# Substitutions in a Nanobody Designed Against Acylphosphatase

The target is acylphosphatase, with the sequence: MKRLRIRISGKVQGVFYRASAQAKAKELGLNGWVQNEEGGSVLIEAEGEDQKLQRMVEWCQVGPGAAQVEQVETQEVQPQGVSGFEVRR

The starting nanobody, numbered sequentially rather than by an antibody scheme, is: QVQLVESGGGLVQAGGSLRLSCAASGFTVSDETMAWFRRAPGKEREFVAAITWTGSETFYTDSVKGRFTISRDHAKNTVSLQMNSLRPEDTAVYYCAAYVLRPVGTKTIRTRYWGQGTRVTVSA

Modelled complex:
């Protein structure tokens, strides 16, 4: 069980990124949340199995069709044992 | 130093095929996510296809599914885009992209690099 904080930069807000990330995380069986940040980035915290987290990070580099991802930053953080994957504001 | 050099563009009639190639230097293609984007006249650059290094997963924009195939060649350190059943709306400058890893302490950062592009024109 690992948890990652993932920050995605580029043209990533207003392009359905959060909804698409929720769908991908649910497909992978990951728990956590996605939100927009002031300044234009998207922030994800996702927890689950390491192989599934790696696939999530790979998806974040691509994003939904209208997204223009310029950078993906990841950092391991402490797992929280949550269930479900929410879209936050 | 990361470099991406596209080739294989040109003029082709609708229904035809082209194969684009992207030669990479400064990193190993199979260690990173590689992608193709395109920019049609008067439009923004849009995602076309990607191939990931883990599990060799591929992603395609809906308008090219079943017609375009992304692949890589480890020995040549290249990524390719096979484009079949081309349509006039596929006319664009095609760009190779790579998301190259740079670890920093406990963080990893992957930054997108662009090639210079290769022009594809599909005539009716």
């Amino acid at each position: 069980m690992k948890r990652l904080r993932i920050r995605i930069s580029g043209k990533v807000q207003g392009v359905f990124y959060r909804a698409s990330a929720q769908a991908k995380a649910k497909e992978l069986g990951l728990n956590g949340w996605v939100q927009n940040e002031e300044g234009g980035s998207v922030l994800i915290e996702a927890e689950g199995e390491d192989q599934k987290l790696q696939r999530m990070v790979e998806w974040c580099q691509v994003g939904p069709g209208a997204a223009q991802v310029e950078q993906v930053e990841t950092q391991e953080v402490q797992p929280q044992g949550v269930s479900g994957f929410e879209v936050r504001r | 130093q990361v470099q991406l050099v596209e080739s294989g563009g040109g003029l082709v009639q609708a229904g035809g095929s082209l194969r684009l190639s992207c030669a990479a230097s400064g990193f190993t293609v199979s260690d990173e996510t590689m992608a193709w984007f395109r920019r049609a006249p008067g439009k923004e650059r849009e995602f076309v296809a990607a191939i990931t290094w883990t599990g060799s997963e591929t992603f395609y924009t809906d308008s090219v599914k079943g017609r375009f195939t992304i692949s890589r060649d480890h020995a040549k350190n290249t990524v390719s885009l096979q484009m079949n059943s081309l349509r006039p709306e596929d006319t664009a400058v095609y760009y190779c992209a790579a998301y190259v890893l740079r670890p920093v302490g406990t963080k990893t950062i992957r930054t997108r690099y662009w090639g210079q592009g290769t022009r594809v024109t599909v005539s009716a």

Every statement about binding here rests on evaluating predicted structures, so both structures and outcomes are computed rather than measured.

## CDR3 along the target strand and CDR2 at the helix

The first mutant changes Ile109 to Val in the binder's CDR3, and it is expected to be a stronger binder than the starting design. Both side chains lie against Gln71 and Glu73 on a target strand, so the contacts do not explain the preference for the smaller one. This mutant becomes the running best, on which further changes are made and against which they are judged.

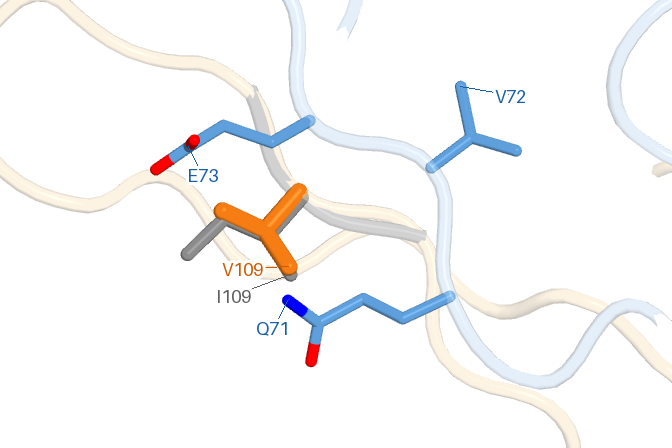
Ile109 to Val beside target Gln71, Val72 and Glu73, with the old side chain in gray, the new one in orange and the target's residues in blue. In every panel, a dashed line is a polar contact in that particular model; the discussion ignores those that don't recur across predictions.

Changing Arg112 to Leu, further along CDR3, is expected to give a weaker binder. Leucine still rests against target Glu70 and keeps the main-chain hydrogen bond to it, but loses arginine's salt bridge to that residue and its hydrogen bond to the target's Val69 backbone. The polar end of arginine probably matters here, and Arg112 stays.

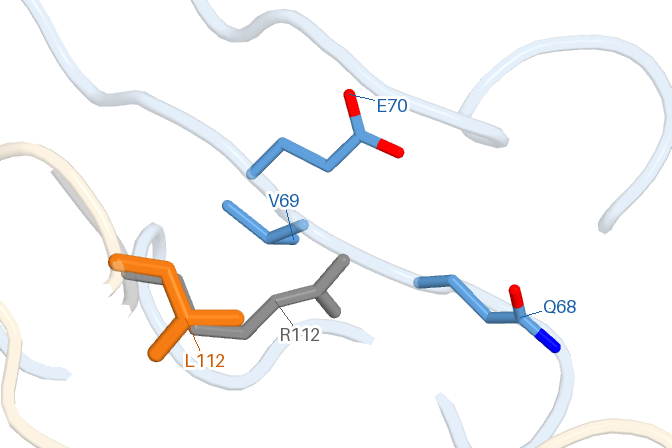
Arg112 to Leu, with target Gln68, Val69 and Glu70.

In CDR2, Thr52 to Lys yields a mutant predicted to be a much weaker binder, and it is set aside. Lysine touches Glu58 on the target helix, as threonine does, without forming a salt bridge. Meanwhile, binder Glu57 loses its salt bridge to target Lys24, and binder Phe59 parts from target Trp59 and Val62. The longer side chain may disturb the seating of the loop.

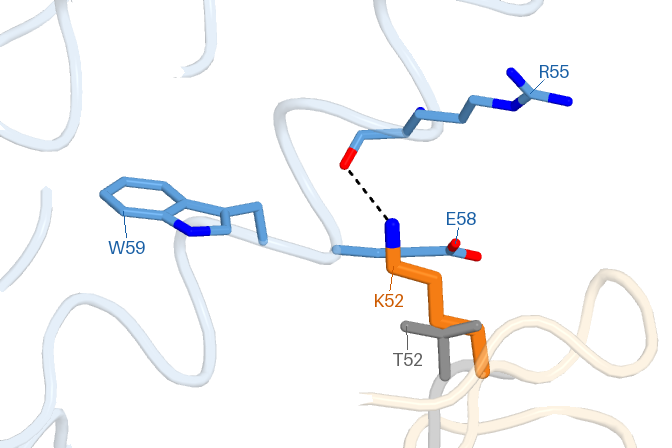
Thr52 to Lys, near target Arg55, Glu58 and Trp59.

The next mutant combines Arg102 to Ser with Arg112 to Asn, and a much weaker binder is expected. Serine gives up a marginal contact with target Gln71. Asparagine preserves the hydrogen bonds to the target backbone at Val69 and Glu70 but cannot form the salt bridge, and binder Phe59 again loses its helix contacts. The loss cannot be assigned to either change, and neither is kept.

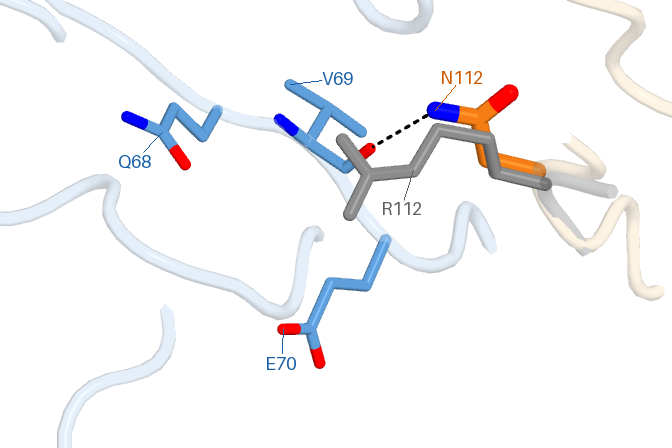
Arg112 to Asn, beside target Gln68, Val69 and Glu70.

With Arg110 to Leu, the nanobody is expected to be a much weaker binder. The main-chain hydrogen bond to target Val72 persists, and leucine adds packing against target Gln61 and Val72, but binder Arg112 loses its salt bridge to target Glu70. The local gain may therefore come at a cost elsewhere in the loop. The running best retains Arg110.

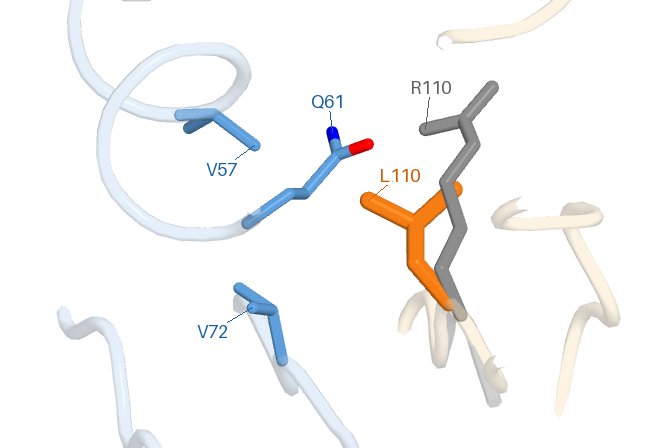
Arg110 to Leu, with target Val57, Gln61 and Val72.

Arg112 to Lys is predicted to make a weaker binder and is not carried forward. Lysine reproduces arginine's interactions with target Val69 and Glu70, including the salt bridge, so the contacts leave the difference unexplained. Positive charge alone appears insufficient at this position.

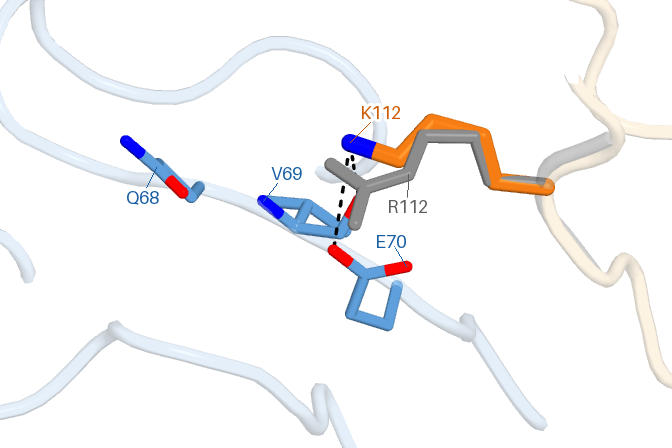
Arg112 to Lys, next to target Gln68, Val69 and Glu70.

## The surface around target Glu58, Gln61 and Val69

In CDR1, Thr33 to Val gives a mutant that is expected to be a stronger binder. Threonine forms a hydrogen bond with target Gln61, whereas valine packs against both Gln61 and Glu58. Valine has nearly the same shape, with a methyl in place of the hydroxyl, and may better suit the aliphatic stems of these polar target residues. Val33 joins Val109 in the running best.

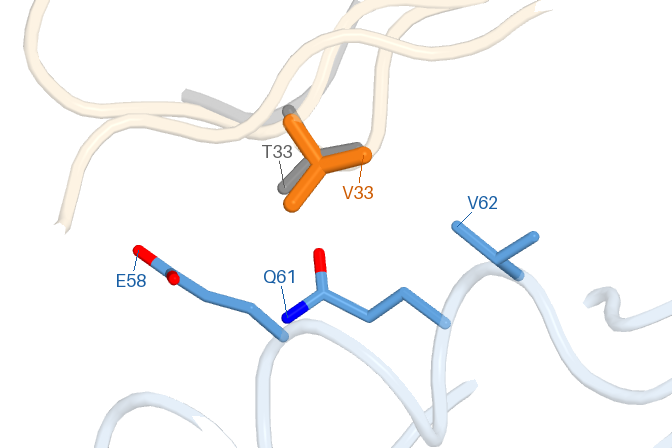
Thr33 to Val, with target Glu58, Gln61 and Val62.

Changing Trp53 to Tyr in CDR2 leaves predicted binding about the same. Tyrosine keeps the backbone hydrogen bond to target Glu58, packs against that residue and adds a hydrogen bond to target Gln54. Elsewhere, binder Ala50 reaches target Val62 and binder Thr52 hydrogen-bonds to Glu58, while binder Thr106 loses its hydrogen bond to target Gln75. These rearrangements bring no clear advantage, and Trp53 remains.

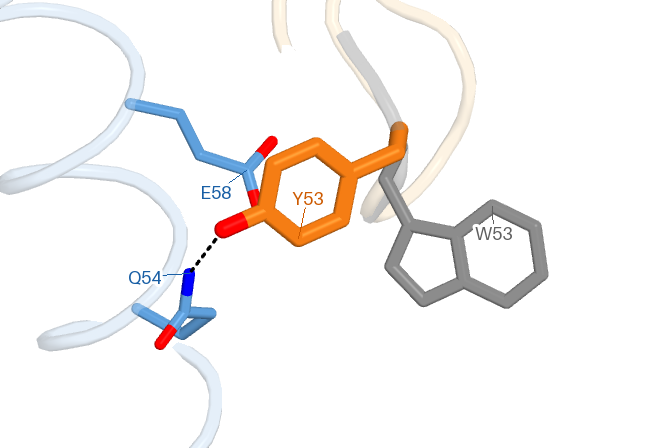
Trp53 to Tyr, beside target Gln54 and Glu58.

Tyr99 to Ser and Arg110 to Lys, made together, are expected to produce a much weaker binder. Tyr99 in CDR3 spans helix and strand, packing against target Gln61 and Val69 and hydrogen-bonding to the backbone of each. Serine retains only the packing against Gln61. Because lysine preserves arginine's contacts with target Gln61 and Val72, the missing tyrosine is the likelier cause, although this mutant does not isolate it. Both changes are dropped.

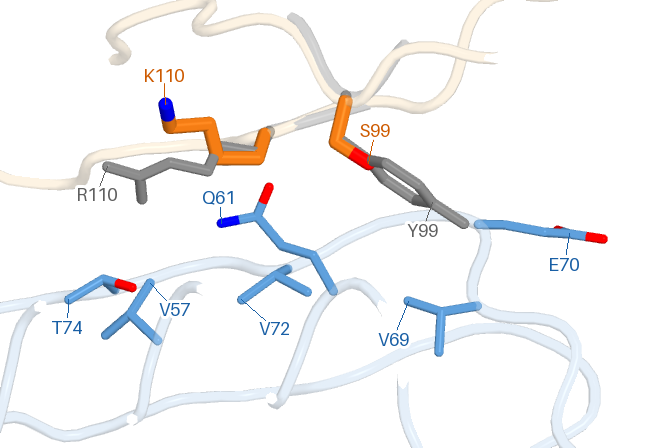
Tyr99 to Ser and Arg110 to Lys, among target residues including Gln61, Val69 and Val72.

A weaker binder is predicted for Arg112 to His, so arginine stays. In the current running best, Arg112 shows no salt bridge, but it still lies against target Glu70 and hydrogen-bonds to the backbone there and at Val69. Histidine only grazes these residues, perhaps because its rigid ring fits poorly. A new contact between binder Thr111 and target Gln71 does not appear to compensate.

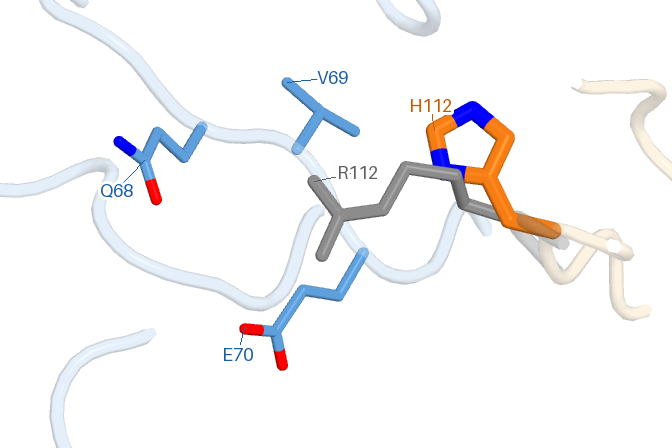
Arg112 to His, with target Gln68, Val69 and Glu70.

The mutant carrying Val33 to Ala and Thr52 to Leu is expected to be a much weaker binder. Alanine still touches target Gln61 but no longer reaches Glu58, while leucine keeps its own Glu58 contact and extends to target Val62. Too little bulk at position 33, too much at 52, or both could be responsible. Neither change is retained.

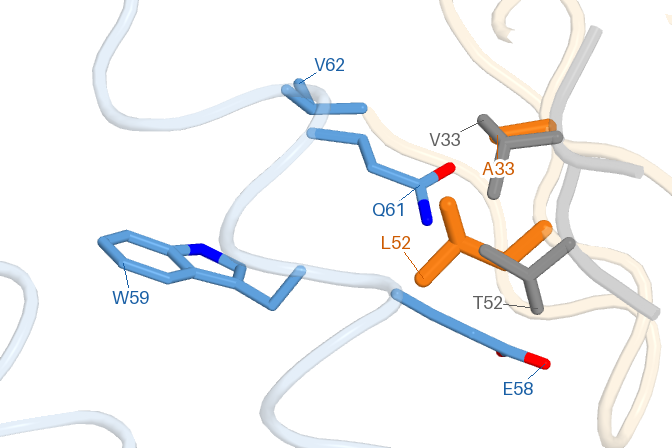
Val33 to Ala and Thr52 to Leu, near target Glu58, Trp59, Gln61 and Val62.

For Thr52 to Arg, the prediction is a much weaker binder, and threonine remains. Arginine adds a salt bridge to the existing contact with target Glu58, but also brings its positive charge close to target Arg55. Repulsion may contribute, although limited room is the simpler reading across the lysine, leucine and arginine mutants.

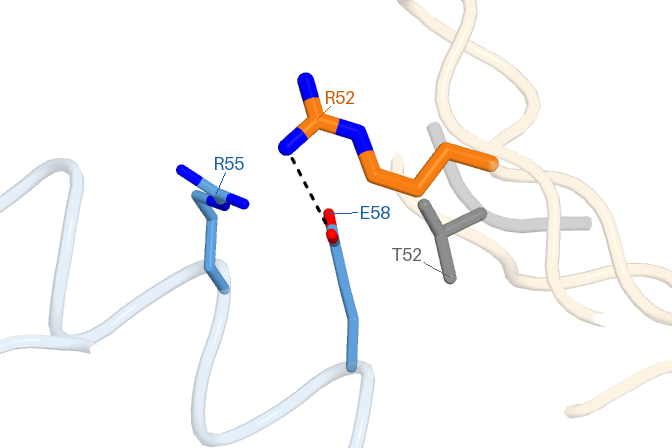
Thr52 to Arg, beside target Arg55 and Glu58.

Pairing Lys107 to Ile with Arg110 to Thr is expected to give a weaker binder. Isoleucine stays against target Glu73 and Gln75 and removes a like-charge approach to target Arg7, but forfeits the salt bridge to Glu73. Threonine adds a hydrogen bond to target Gln61, while binder Tyr99 loses its bond to the target's Val69 backbone. The lost interactions plausibly outweigh the gains, though the two changes cannot be separated, and both are discarded.

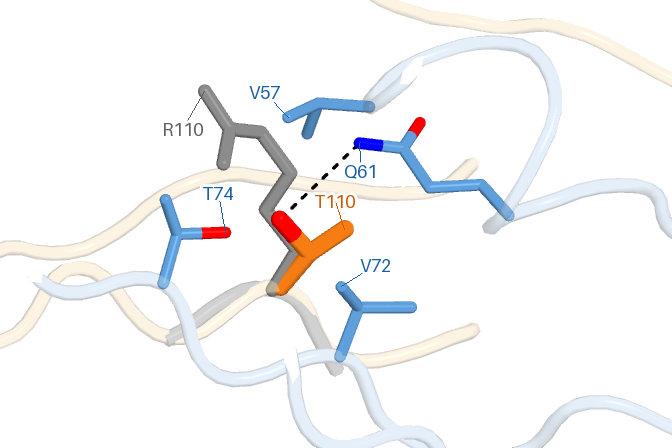
Arg110 to Thr, with target Val57, Gln61, Val72 and Thr74.

When Tyr99 to Phe accompanies Arg112 to Gly, a much weaker binder is expected. Phenylalanine maintains the packing against target Gln61 and Val69 but, lacking the hydroxyl, loses the hydrogen bonds to their backbone. Glycine keeps only the main-chain bond to target Glu70 and may also loosen the loop. Binder Phe59 loses contact with target Trp59 as well. Either change could contribute, and the running best stands.

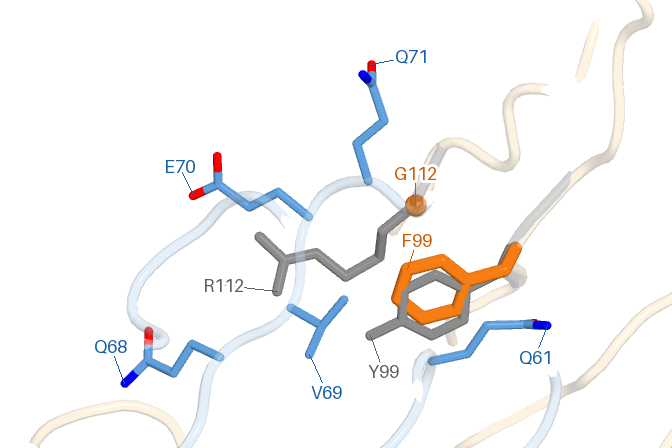
Tyr99 to Phe and Arg112 to Gly, among target residues including Gln61, Val69 and Glu70.

Val33 to Lys is predicted to be a much weaker binder and is not adopted. The mutant cannot be placed reliably on the target, so its contacts cannot be interpreted. A long, charged side chain may simply not fit where valine meets target Glu58 and Gln61.

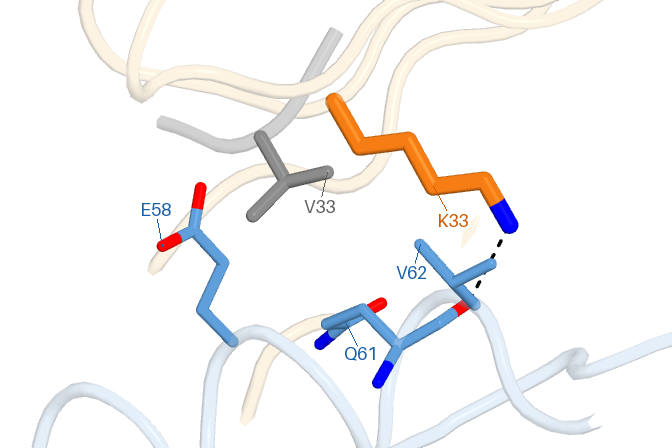
Val33 to Lys, with target Glu58, Gln61 and Val62.

Changing Val33 to Ile is also expected to give a much weaker binder. Isoleucine touches target Glu58 and Gln61 just as valine does, so the contacts offer no explanation. A tight size limit, exceeded by even an extra carbon, would be consistent with the other mutants at this position. Val33 is kept.

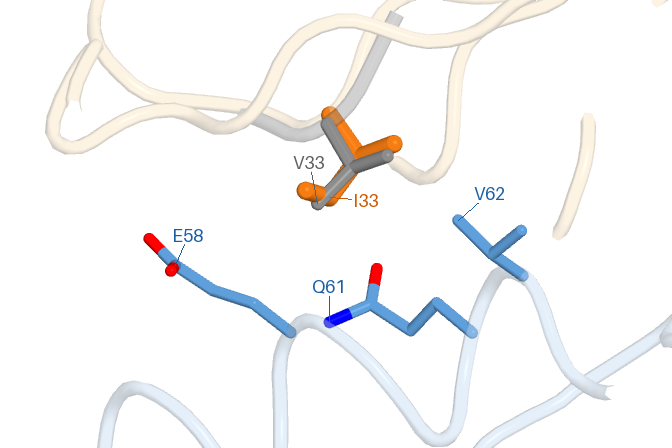
Val33 to Ile, beside target Glu58, Gln61 and Val62.

## The loops across helix and strand

With Tyr99 to Asn, the design is expected to be a weaker binder. Asparagine still touches target Gln61, but loses the packing against target Val69 and the hydrogen bonds to the backbone of both. Binder Arg112 picks up a bond to the Gln61 backbone, apparently without making good the loss. Tyrosine seems to supply a reach that short polar side chains lack, and it stays.

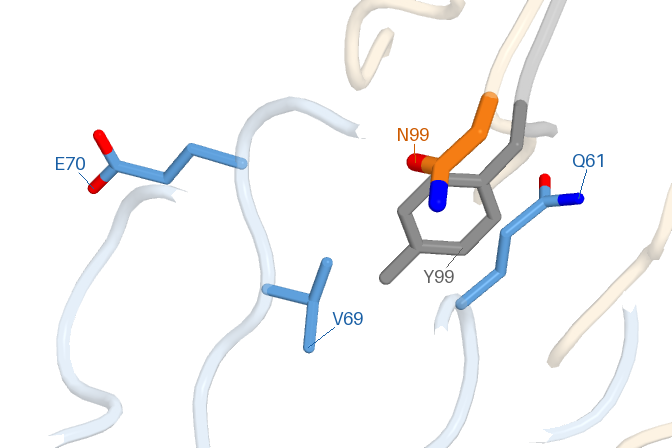
Tyr99 to Asn, with target Gln61, Val69 and Glu70.

Thr111 to Tyr gives a mutant predicted to be a weaker binder. Threonine only brushes target Glu70 and Gln71, whereas tyrosine settles against Gln71. This added contact does not account for the outcome, and the change is left out.

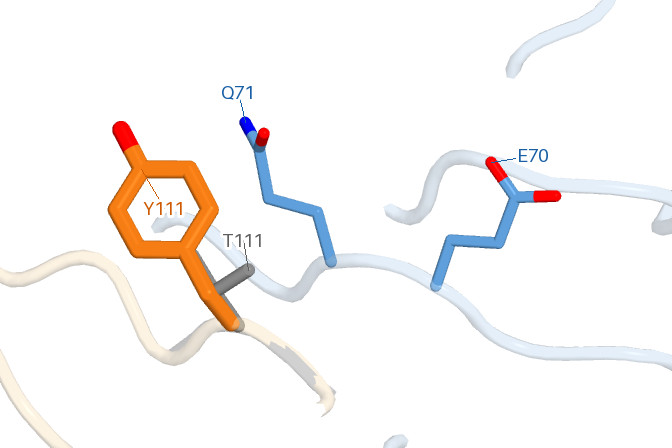
Thr111 to Tyr, next to target Glu70 and Gln71.

Trp53 to Pro and Arg110 to Tyr, made together, are expected to produce a stronger binder. Proline, which has no amide hydrogen, exchanges the backbone hydrogen bond to target Glu58 for packing against it. Tyrosine preserves the contact with target Gln61 and the main-chain bond to Val72, and adds packing against target Val57 and Val72. Binder Ala50 also meets target Val62, and binder Glu57 no longer sits near the like charge of Glu58. Proline may stiffen CDR2, and the aromatic ring may cover the target valines in a way leucine does not, but neither change can be credited alone. Both enter the running best.

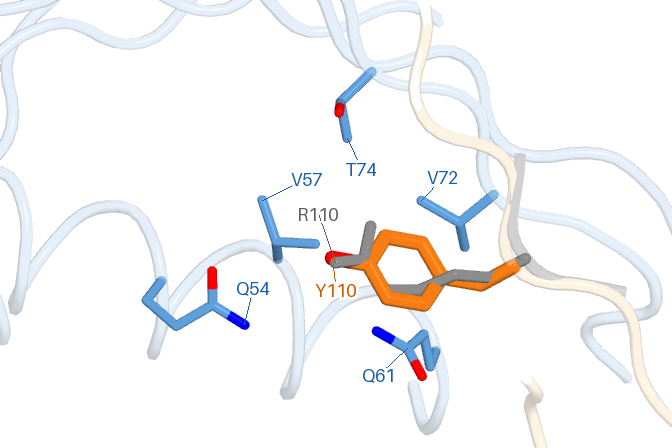
Arg110 to Tyr, among target residues including Val57, Gln61 and Val72.

## The interface as a whole

The best design overall carries Thr33 to Val, Trp53 to Pro, Ile109 to Val and Arg110 to Tyr. Its interface is modelled with confidence, and it is expected to be a much stronger binder than the starting nanobody.

Its sequence is: QVQLVESGGGLVQAGGSLRLSCAASGFTVSDEVMAWFRRAPGKEREFVAAITPTGSETFYTDSVKGRFTISRDHAKNTVSLQMNSLRPEDTAVYYCAAYVLRPVGTKTVYTRYWGQGTRVTVSA

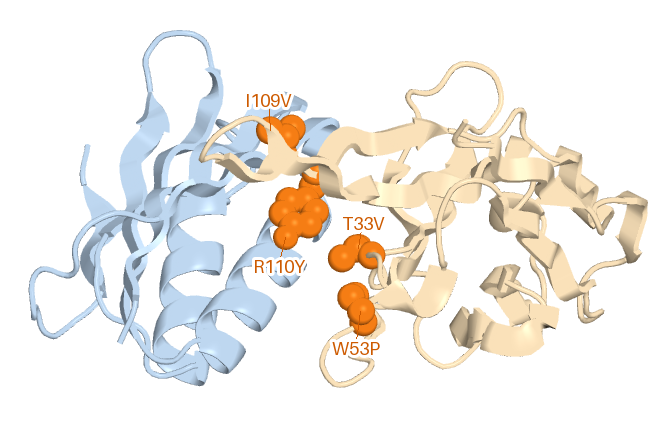
The whole final complex, with the target in pale blue, the binder in pale orange and the side chains that differ from the start as orange spheres.

Along the target strand, the predictions favor a CDR3 whose residues 108, 110 and 112 pair through the main chain with target Thr74, Val72 and Glu70. The preferred binder side chains are arginine at 112, which even lysine does not match, valine at 109, and tyrosine at 99 to link target Gln61 and Val69. Lys107 opposite target Glu73 is also favored, as is Tyr110 together with Pro53, although that evidence comes from paired changes.

At the helix, the predictions favor compact binder residues against target Glu58 and Gln61, with valine at 33 and threonine at 52. Around them, binder Phe59 covers target Trp59 and Val62, and binder Glu57 pairs with target Lys24 and Arg55, though neither binder position is varied here. The changes to avoid are larger side chains at 33 or 52, even with a charge complementary to Glu58, short ones at 99, leucine at 110, tyrosine at 111 and replacement of Arg112. An added contact appears to help only when the side chain fits and the main interactions around it survive.